Mutating a nanobody against a Streptomyces DUF4760 protein

The target is a DUF4760 domain-containing protein from Streptomyces, and the sequence used here may be just one domain of it.

Target sequence: MKRDIRRVSLFYDDVGKLVAHGVVEESLIIGSYGLNIVNMWDVLAPYIYKERILTTKAMLYFEDLAARAKARPMESVHAH

The binder is a 120-residue nanobody (VHH) that starts as: QVQLQESGGGLVQAGGSLRLSCAASGSSISGYTMDWDRQAPGKQRELVATISSSGGPAYADSVKGRFTISRDNAKNTVYLQMNSLKPEDTAVYYCNAARISQGGGILDYWGQGTQVTVSS

Predicted structure:
């Protein structure tokens, strides 16, 4: 995996770890950055899938974070 | 608590094909990354193919173009289609399921394995 892609993926994986362990509030992270998380996962996922051959289960927390963001429905403006 | 059971192994001549199945019970596999690993006698276990919860597959170079991993979440089953088999593909093949738990730890479950033997 290219060095820049790995660095960006590791940043989101670290955020995903903090969210999954409850260190930071999920609703704050996803409420503020959810679309960015989903878009970044979609761009990087093909590279991450290939990396998993060399590094088993690489970026599982990034994938989990993206799944959490996708699970939040795009609500109408009045819901927030 | 996922239980995994592999099937479809056996003896096959070089150049032949086999289809392995990994049937899951206890929970849906839809949130899991699913792997096929193999281990030949005297060798370390190696990852052969992986298919993520969110998308596409990836393959070890030694099997790329010959093996295809797929998942059917409705049947709670993962498959490994193995074509153009070679004697060096002889191994016990293991199914693995992994995801992030609600508590933030990694859930990781293994099947018991199925023997594949490729004769010359």
């Amino acid at each position: 995996m290219k060095r820049d892609i790995r660095r960006v993926s590791l940043f989101y994986d670290d955020v995903g770890k903090l969210v999954a362990h409850g260190v930071v509030e999920e609703s704050l992270i996803i409420g503020s950055y959810g679309l960015n998380i989903v878009n970044m996962w979609d761009v990087l996922a093909p590279y991450i899938y290939k990396e998993r051959i060399l590094t088993t289960k690489a970026m599982l927390y990034f994938e989990d974070l993206a799944a959490r963001a996708k699970a939040r429905p795009m609500e109408s403006v009045h819901a927030h | 608590q996922v239980q995994l059971q592999e099937s479809g192994g056996g003896l096959v001549q070089a150049g032949g094909s086999l289809r392995l199945s990994c049937a899951a019970s206890g929970s849906s596999i839809s949130g899991y990354t699913m792997d096929w690993d193999r281990q030949a006698p005297g060798k370390q276990r190696e990852l052969v193919a992986t298919i993520s919860s969110s998308g596409g597959p990836a393959y070890a170079d030694s099997v790329k173009g010959r093996f295809t991993i797929s998942r059917d979440n409705a049947k709670n089953t993962v498959y490994l289609q193995m074509n153009s088999l070679k004697p060096e593909d002889t191994a016990v093949y293991y199914c693995n399921a992994a995801r992030i738990s609600q508590g933030g730890g990694i859930l990781d479950y293994w099947g018991q394995g199925t023997q594949v033997t490729v004769s010359s």

The site is mostly helical. It includes target Ala20, His21, Trp41, Ala45, Tyr49, Arg52, Ile53, Leu60, Tyr61, Glu63 and Asp64, plus a loop carrying Thr56 and Lys57. Numbering runs sequentially along each chain and follows no antibody scheme. All the structures and binding outcomes here come from computation, and none has been measured. Each round mutates the best design so far, called the parent, and is compared with it.

1. G104S, in CDR3, is strongly disfavored by the calculation. In the parent, the backbone of binder Gly104 hydrogen bonds to target His21 and Tyr61. The serine variant cannot be placed reliably on the target, so there are no new contacts to inspect. Glycine allows close approaches and backbone angles that other residues find difficult, and this loop probably depends on one or the other.

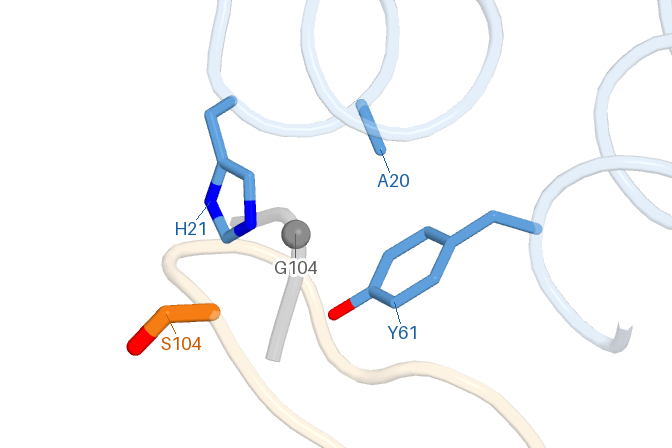
G104S beside target Ala20, His21 and Tyr61, with the old residue in gray, the new one in orange and target residues in blue. Only one of the repeated predictions is pictured each time, with dashes for its possible hydrogen bonds; the text counts only contacts that most of the models share.

2. T33S, A58I and G104T together give a large predicted loss. Binder Thr33, in CDR1, only grazes target Arg52, Leu60 and Glu63, while Ala58, in CDR2, rests against target Tyr49 and Ile53. No dependable binding mode emerges for the variant. Replacing Gly104 is a suspect after round 1, but a branched isoleucine could also crowd the spot where the alanine fits.

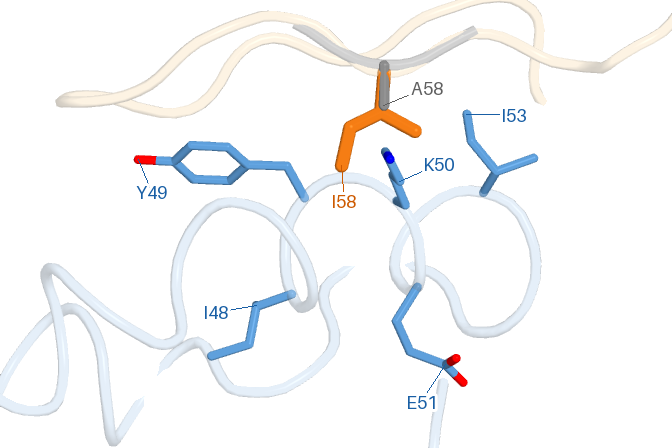
A58I overlaid on the parent's pose, with target Ile48, Tyr49, Lys50, Glu51 and Ile53.

3. The calculation disfavors D35L, in CDR1. Binder Asp35 forms a salt bridge with target Lys57, whereas leucine makes only glancing contact with that lysine and the adjacent Thr56. Binder Asp108 takes up a salt bridge to the lysine, and binder Ser54 loses its hydrogen bonds to target Glu63. The substitute pairing apparently does not compensate, which suggests that the negative charge is well placed at position 35.

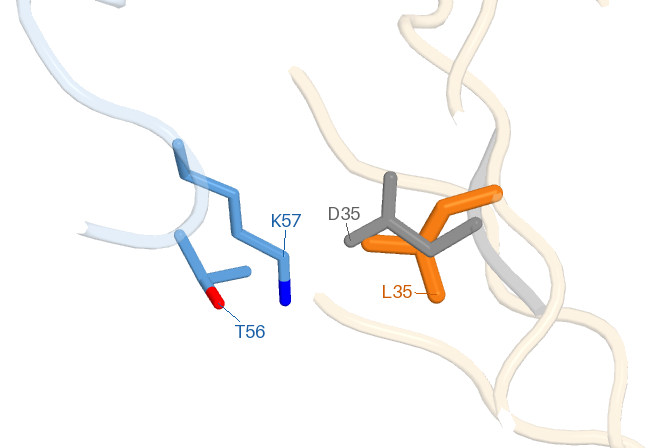
D35L next to target Thr56 and Lys57.

4. I100L, in CDR3, brings a large predicted loss. Binder Ile100 lies against target Leu60, Tyr61 and Asp64, and with leucine the model finds no convincing complex. The two side chains have the same size and similar hydrophobicity, but isoleucine branches closer to the backbone. Shape therefore seems to matter here, either for packing or for holding the loop's conformation.

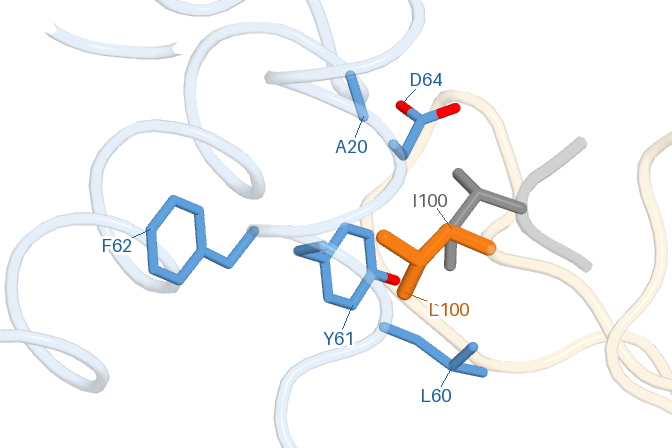
I100L superimposed on the parent's pose, near target Leu60, Tyr61 and Asp64.

5. S54A, in CDR2, is disfavored. Binder Ser54 hydrogen bonds to target Tyr49 and Glu63, and also engages the glutamate through its backbone and by packing. Alanine lacks the hydroxyl and merely brushes both residues. The likely cost is that this polar network disappears with nothing to replace it.

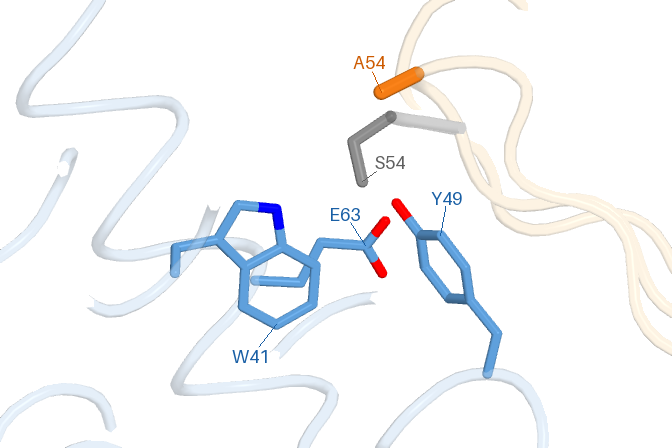
S54A with target Trp41, Tyr49 and Glu63.

6. With G56Y, also in CDR2, the predicted loss is large. Binder Gly56 hardly reaches target Tyr49, while the new tyrosine packs against it, and binder Ile106 gains contact with target Leu60. However, binder Ser53 loses its hydrogen bond to target Glu63, and Ser54 loses its bond to Tyr49 and its backbone bond to Glu63. The ring may gain its packing by displacing the rest of the loop.

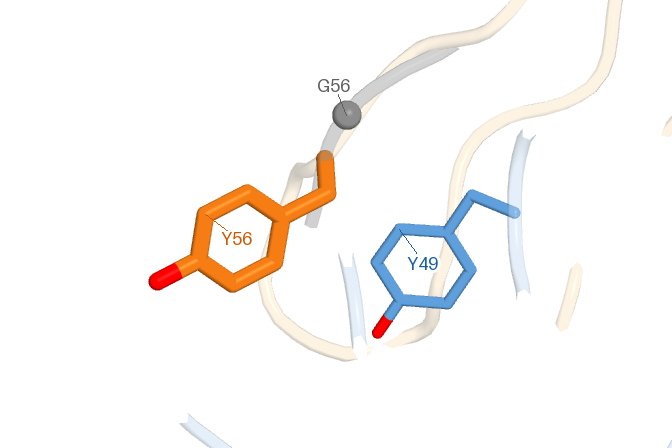
G56Y and target Tyr49.

7. G56T puts a smaller side chain at the same position and is disfavored, though less severely. Threonine also packs against target Tyr49, and binder Ser54 loses its side-chain and backbone hydrogen bonds to target Glu63. Both replacements for Gly56 thus trade polar contacts for packing, which suggests that glycine helps CDR2 sit properly.

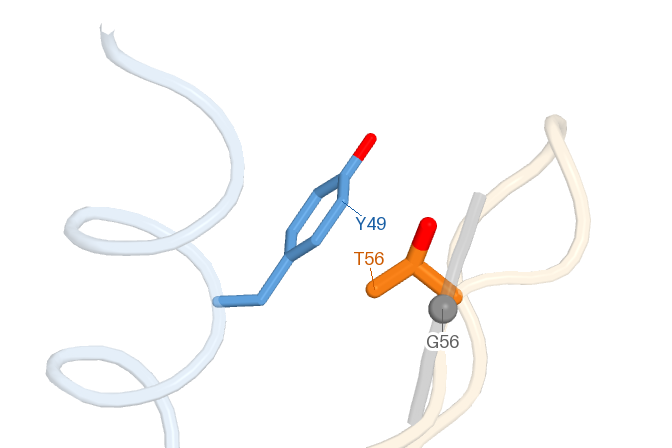
G56T and target Tyr49.

8. The CDR2 mutation S52W is heavily disfavored by the calculation. Binder Ser52 tucks against target Tyr49 and hydrogen bonds to target Glu63. The tryptophan variant has no trustworthy docked arrangement. The simplest reading is that an indole ring is much too large for the space the serine occupies.

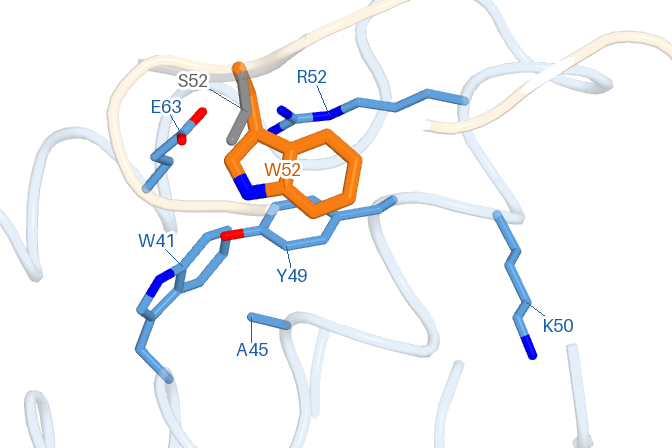
S52W laid onto the parent's pose, among target Trp41, Ala45, Tyr49, Arg52 and Glu63.

9. I100Q produces a large predicted loss. Glutamine offers a flexible, polar side chain where binder Ile100 meets target Leu60, Tyr61 and Asp64, and the complex is no longer modelled with confidence. Taken with the leucine result, this points to a need for isoleucine's particular shape as well as its hydrophobic surface.

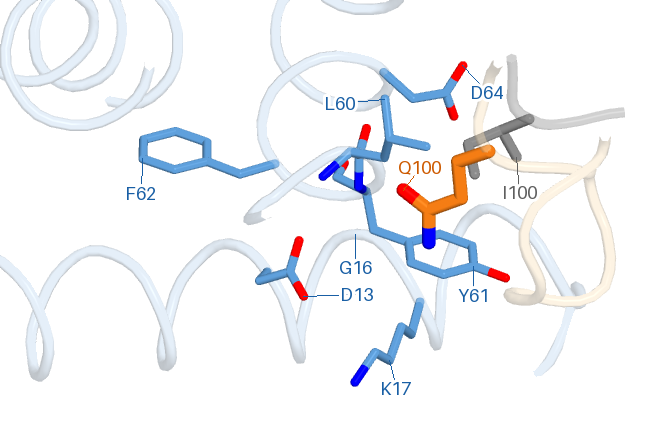
I100Q overlaid on the parent's pose, with target residues including Lys17, Leu60, Tyr61 and Asp64.

10. Combining Y59D, G104W and I106W is strongly disfavored. In the parent, binder Tyr59 skims target Ile53, Gly104 makes its backbone hydrogen bonds, and Ile106 leans on target Tyr61. The variant's placement is too uncertain to read contacts from. The result fits the earlier trouble with replacing Gly104, although the second tryptophan or the new charge could contribute.

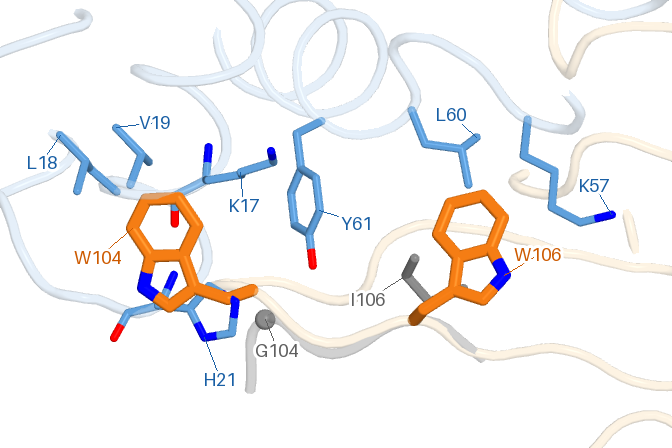
G104W and I106W on the parent's pose, near target His21, Lys57, Leu60 and Tyr61.

11. S101G, in CDR3, is favored by the calculation, and the variant becomes the parent. Neither serine nor glycine makes a consistent target contact at this position, but binder Ile106 now packs against target Leu60 as well as Tyr61. The effect looks indirect: a more permissive backbone may let CDR3 settle against the helix, though the contacts alone cannot establish that.

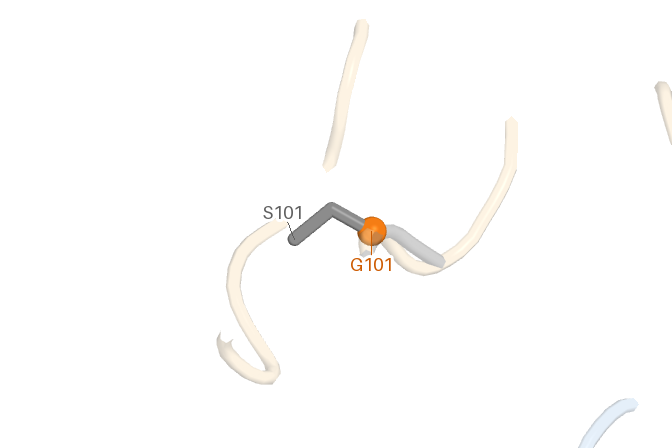
S101G, with no target residue near enough to be drawn.

12. G55N, in CDR2, gives a predicted loss. Binder Gly55 has only marginal contact with target Tyr49 in this parent, whereas asparagine hydrogen bonds to target Trp41 and Glu63 and packs against Trp41 and Tyr49. Its neighbors rearrange. Binder Ser52 exchanges its packing on Tyr49 and its bond to target Arg52 for hydrogen bonds to Tyr49 and Glu63. Binder Thr50 gains packing on Tyr49, and binder Ser53 loses its bond to Glu63. These contacts do not readily explain the loss, although the loop may be strained in making them.

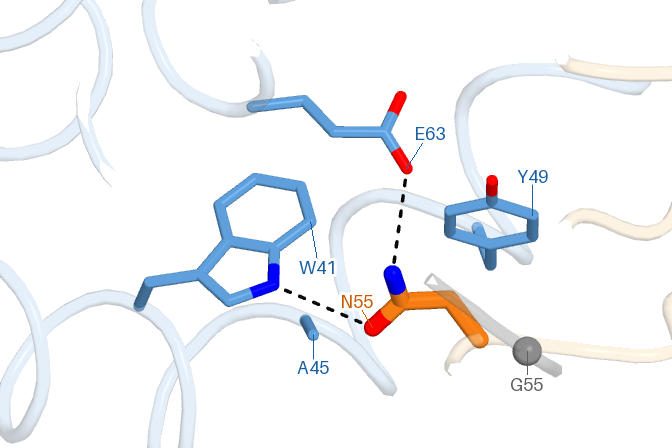
G55N among target Trp41, Ala45, Tyr49 and Glu63.

13. A large predicted loss follows T33F, S54N and A98M. In the parent, binder Thr33 lies at the edge of contact with target Arg52, Leu60 and Glu63, Ser54 bonds to target Tyr49 and Glu63, and Ala98 sits against target Lys57. The variant does not dock convincingly. Every mutation adds bulk, so crowding is plausible, but no single one can be blamed.

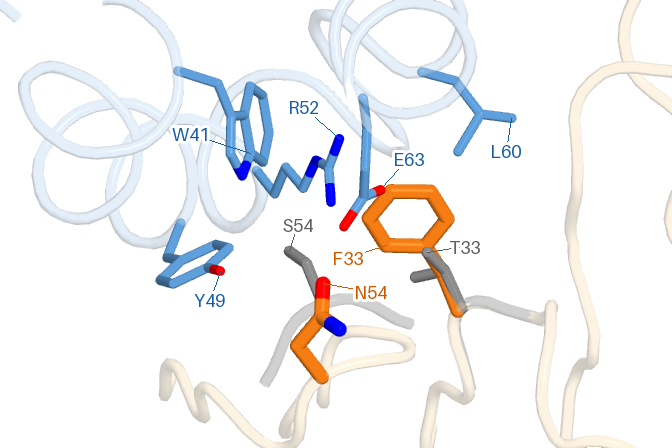
S54N and T33F superimposed on the parent's pose, with target Trp41, Tyr49, Arg52, Leu60 and Glu63.

14. S52G, G55N and I106R together yield a predicted gain, and all three are carried forward alongside S101G. Binder Ser52 had packed against target Tyr49 and bonded to target Arg52, while Gly52 hydrogen bonds to Tyr49 through its backbone. Binder Asn55 bonds to target Trp41 and lies against Trp41, Ala45 and Tyr49. Binder Arg106 keeps the packing on target Leu60 but not on Tyr61. Meanwhile, binder Ser53 loses its bond to target Glu63, and Ser54 loses its bond to Tyr49 and its backbone bond to Glu63. Since G55N alone is disfavored on the same parent, its companions make the difference. Removing the side chain at 52 may give the asparagine room, but a contribution from Arg106 cannot be separated out.

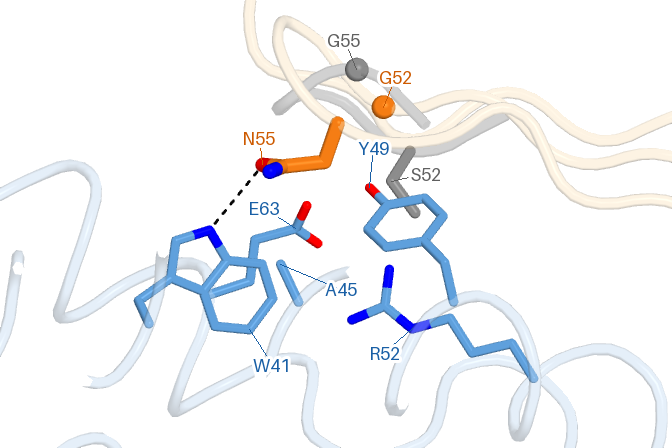
G55N and S52G with target Trp41, Ala45, Tyr49, Arg52 and Glu63.

15. The calculation strongly disfavors the set T50R, Y59W and N96D. Binder Thr50 packs against target Tyr49, Tyr59 lightly touches target Ile53, and Asn96 hydrogen bonds to target Lys57. No reliable complex is found after the changes. An aspartate could in principle pair with the lysine, but it may also repel binder Asp35, and the two larger side chains may not fit.

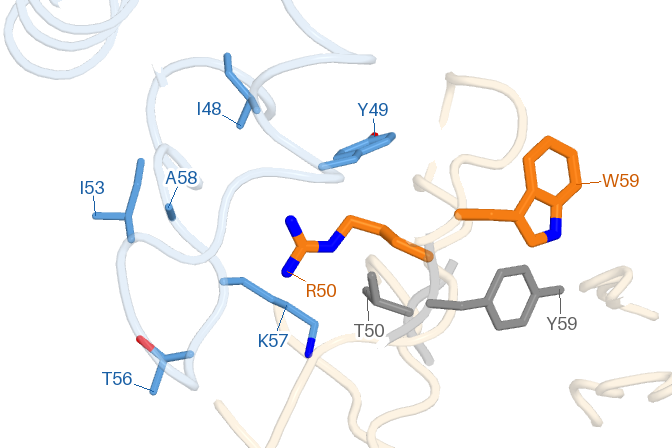
T50R and Y59W near target Tyr49, Ile53, Thr56 and Lys57.

16. D35W, G56M and I100Y add up to a large predicted loss. They remove the acid that pairs with target Lys57, add a side chain beside target Tyr49, and replace the isoleucine that fits against target Leu60, Tyr61 and Asp64. The binding mode is left unresolved. Each position has already proved sensitive to a single mutation, so all three could contribute.

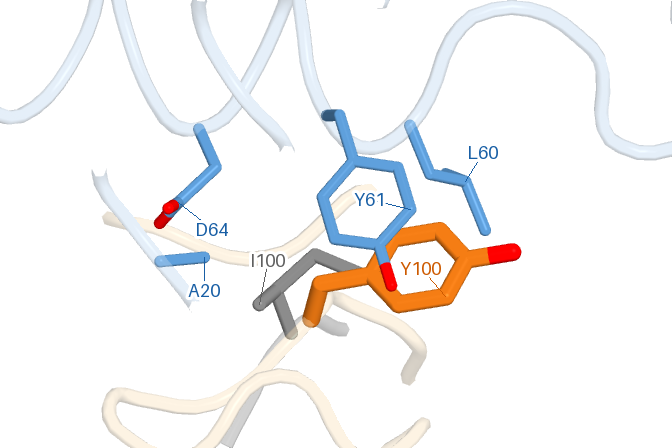
I100Y with target Ala20, Leu60, Tyr61 and Asp64.

17. N55D, Q102R and G105N leave the prediction essentially unchanged, and the parent is kept. Binder Asp55 retains the hydrogen bond to target Trp41 and the packing on Trp41, Ala45 and Tyr49, but brings its charge near target Asp42 and Glu63. Binder positions 102 and 105 remain peripheral, and Gly104 gains a backbone-to-backbone hydrogen bond with target Ala20. The mutations may each be neutral, or a little repulsion may cancel a little benefit.

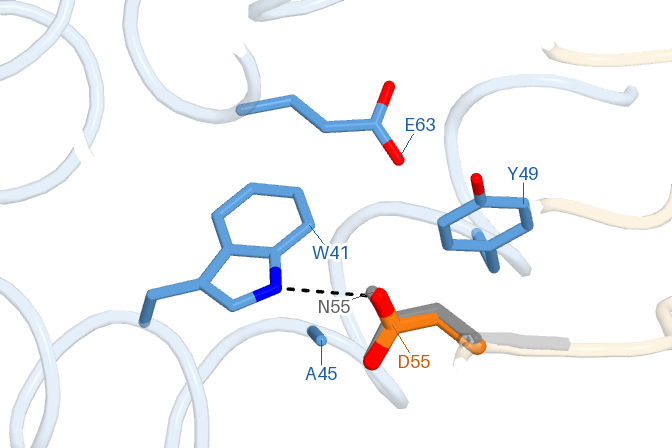
N55D beside target Trp41, Ala45, Tyr49 and Glu63.

18. D35Y, I51T and Y59R are strongly disfavored as a group. Binder Tyr35 hydrogen bonds to target Arg52 and packs against target Lys57, but the salt bridge is gone. Binder positions 51 and 59 lose their faint contacts with target Tyr49 and Ile53, respectively. Losing the charge pair is a likely factor, given round 3, though the CDR2 mutations may also disturb the binder's own structure.

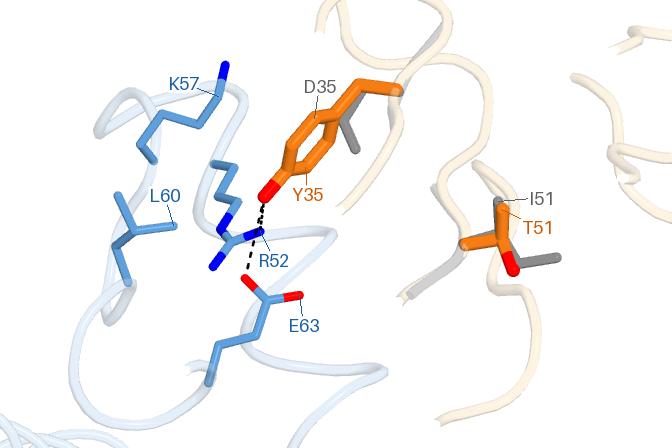
D35Y and I51T, with the parent laid onto the variant's pose, near target Arg52, Lys57, Leu60 and Glu63.

The best design overall comes from round 14 and carries S52G, G55N, S101G and I106R. It represents a large predicted gain over the start, and its interface is modelled with confidence.

Final sequence: QVQLQESGGGLVQAGGSLRLSCAASGSSISGYTMDWDRQAPGKQRELVATIGSSNGPAYADSVKGRFTISRDNAKNTVYLQMNSLKPEDTAVYYCNAARIGQGGGRLDYWGQGTQVTVSS

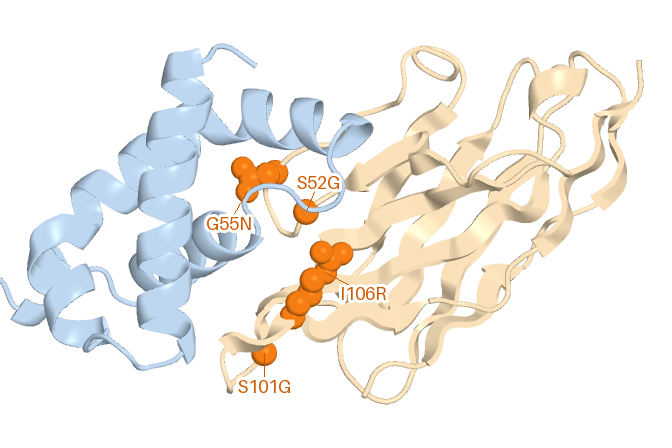
The whole final complex, with the target in pale blue, the binder in pale orange and the side chains that differ from the start as orange spheres.

For a binder against this site, the predictions favor an acid facing target Lys57, supplied by binder Asp35 and supported by a hydrogen bond from Asn96 and packing from Ala98. At the patch around target Leu60 and Tyr61, they favor isoleucine at binder position 100 and glycine at 104, whose backbone reaches target His21 and Tyr61. Glycine is also preferred to serine at binder position 101, and Arg106 covers target Leu60 in the best design.

Around target Trp41, Tyr49 and Ile53, the predictions favor a compact CDR2. That means binder Gly52 together with Asn55, glycine at 56, and packing from Thr50, Ala58 and framework Leu47, while Thr33 in CDR1 hydrogen bonds to target Glu63. The changes to avoid are removing the charge at binder position 35, adding bulk at 52 or 56, and replacing Ile100 or Gly104, even conservatively. Extra contacts alone do not ensure a predicted gain, and a mutation that is disfavored by itself can still belong to a favored combination.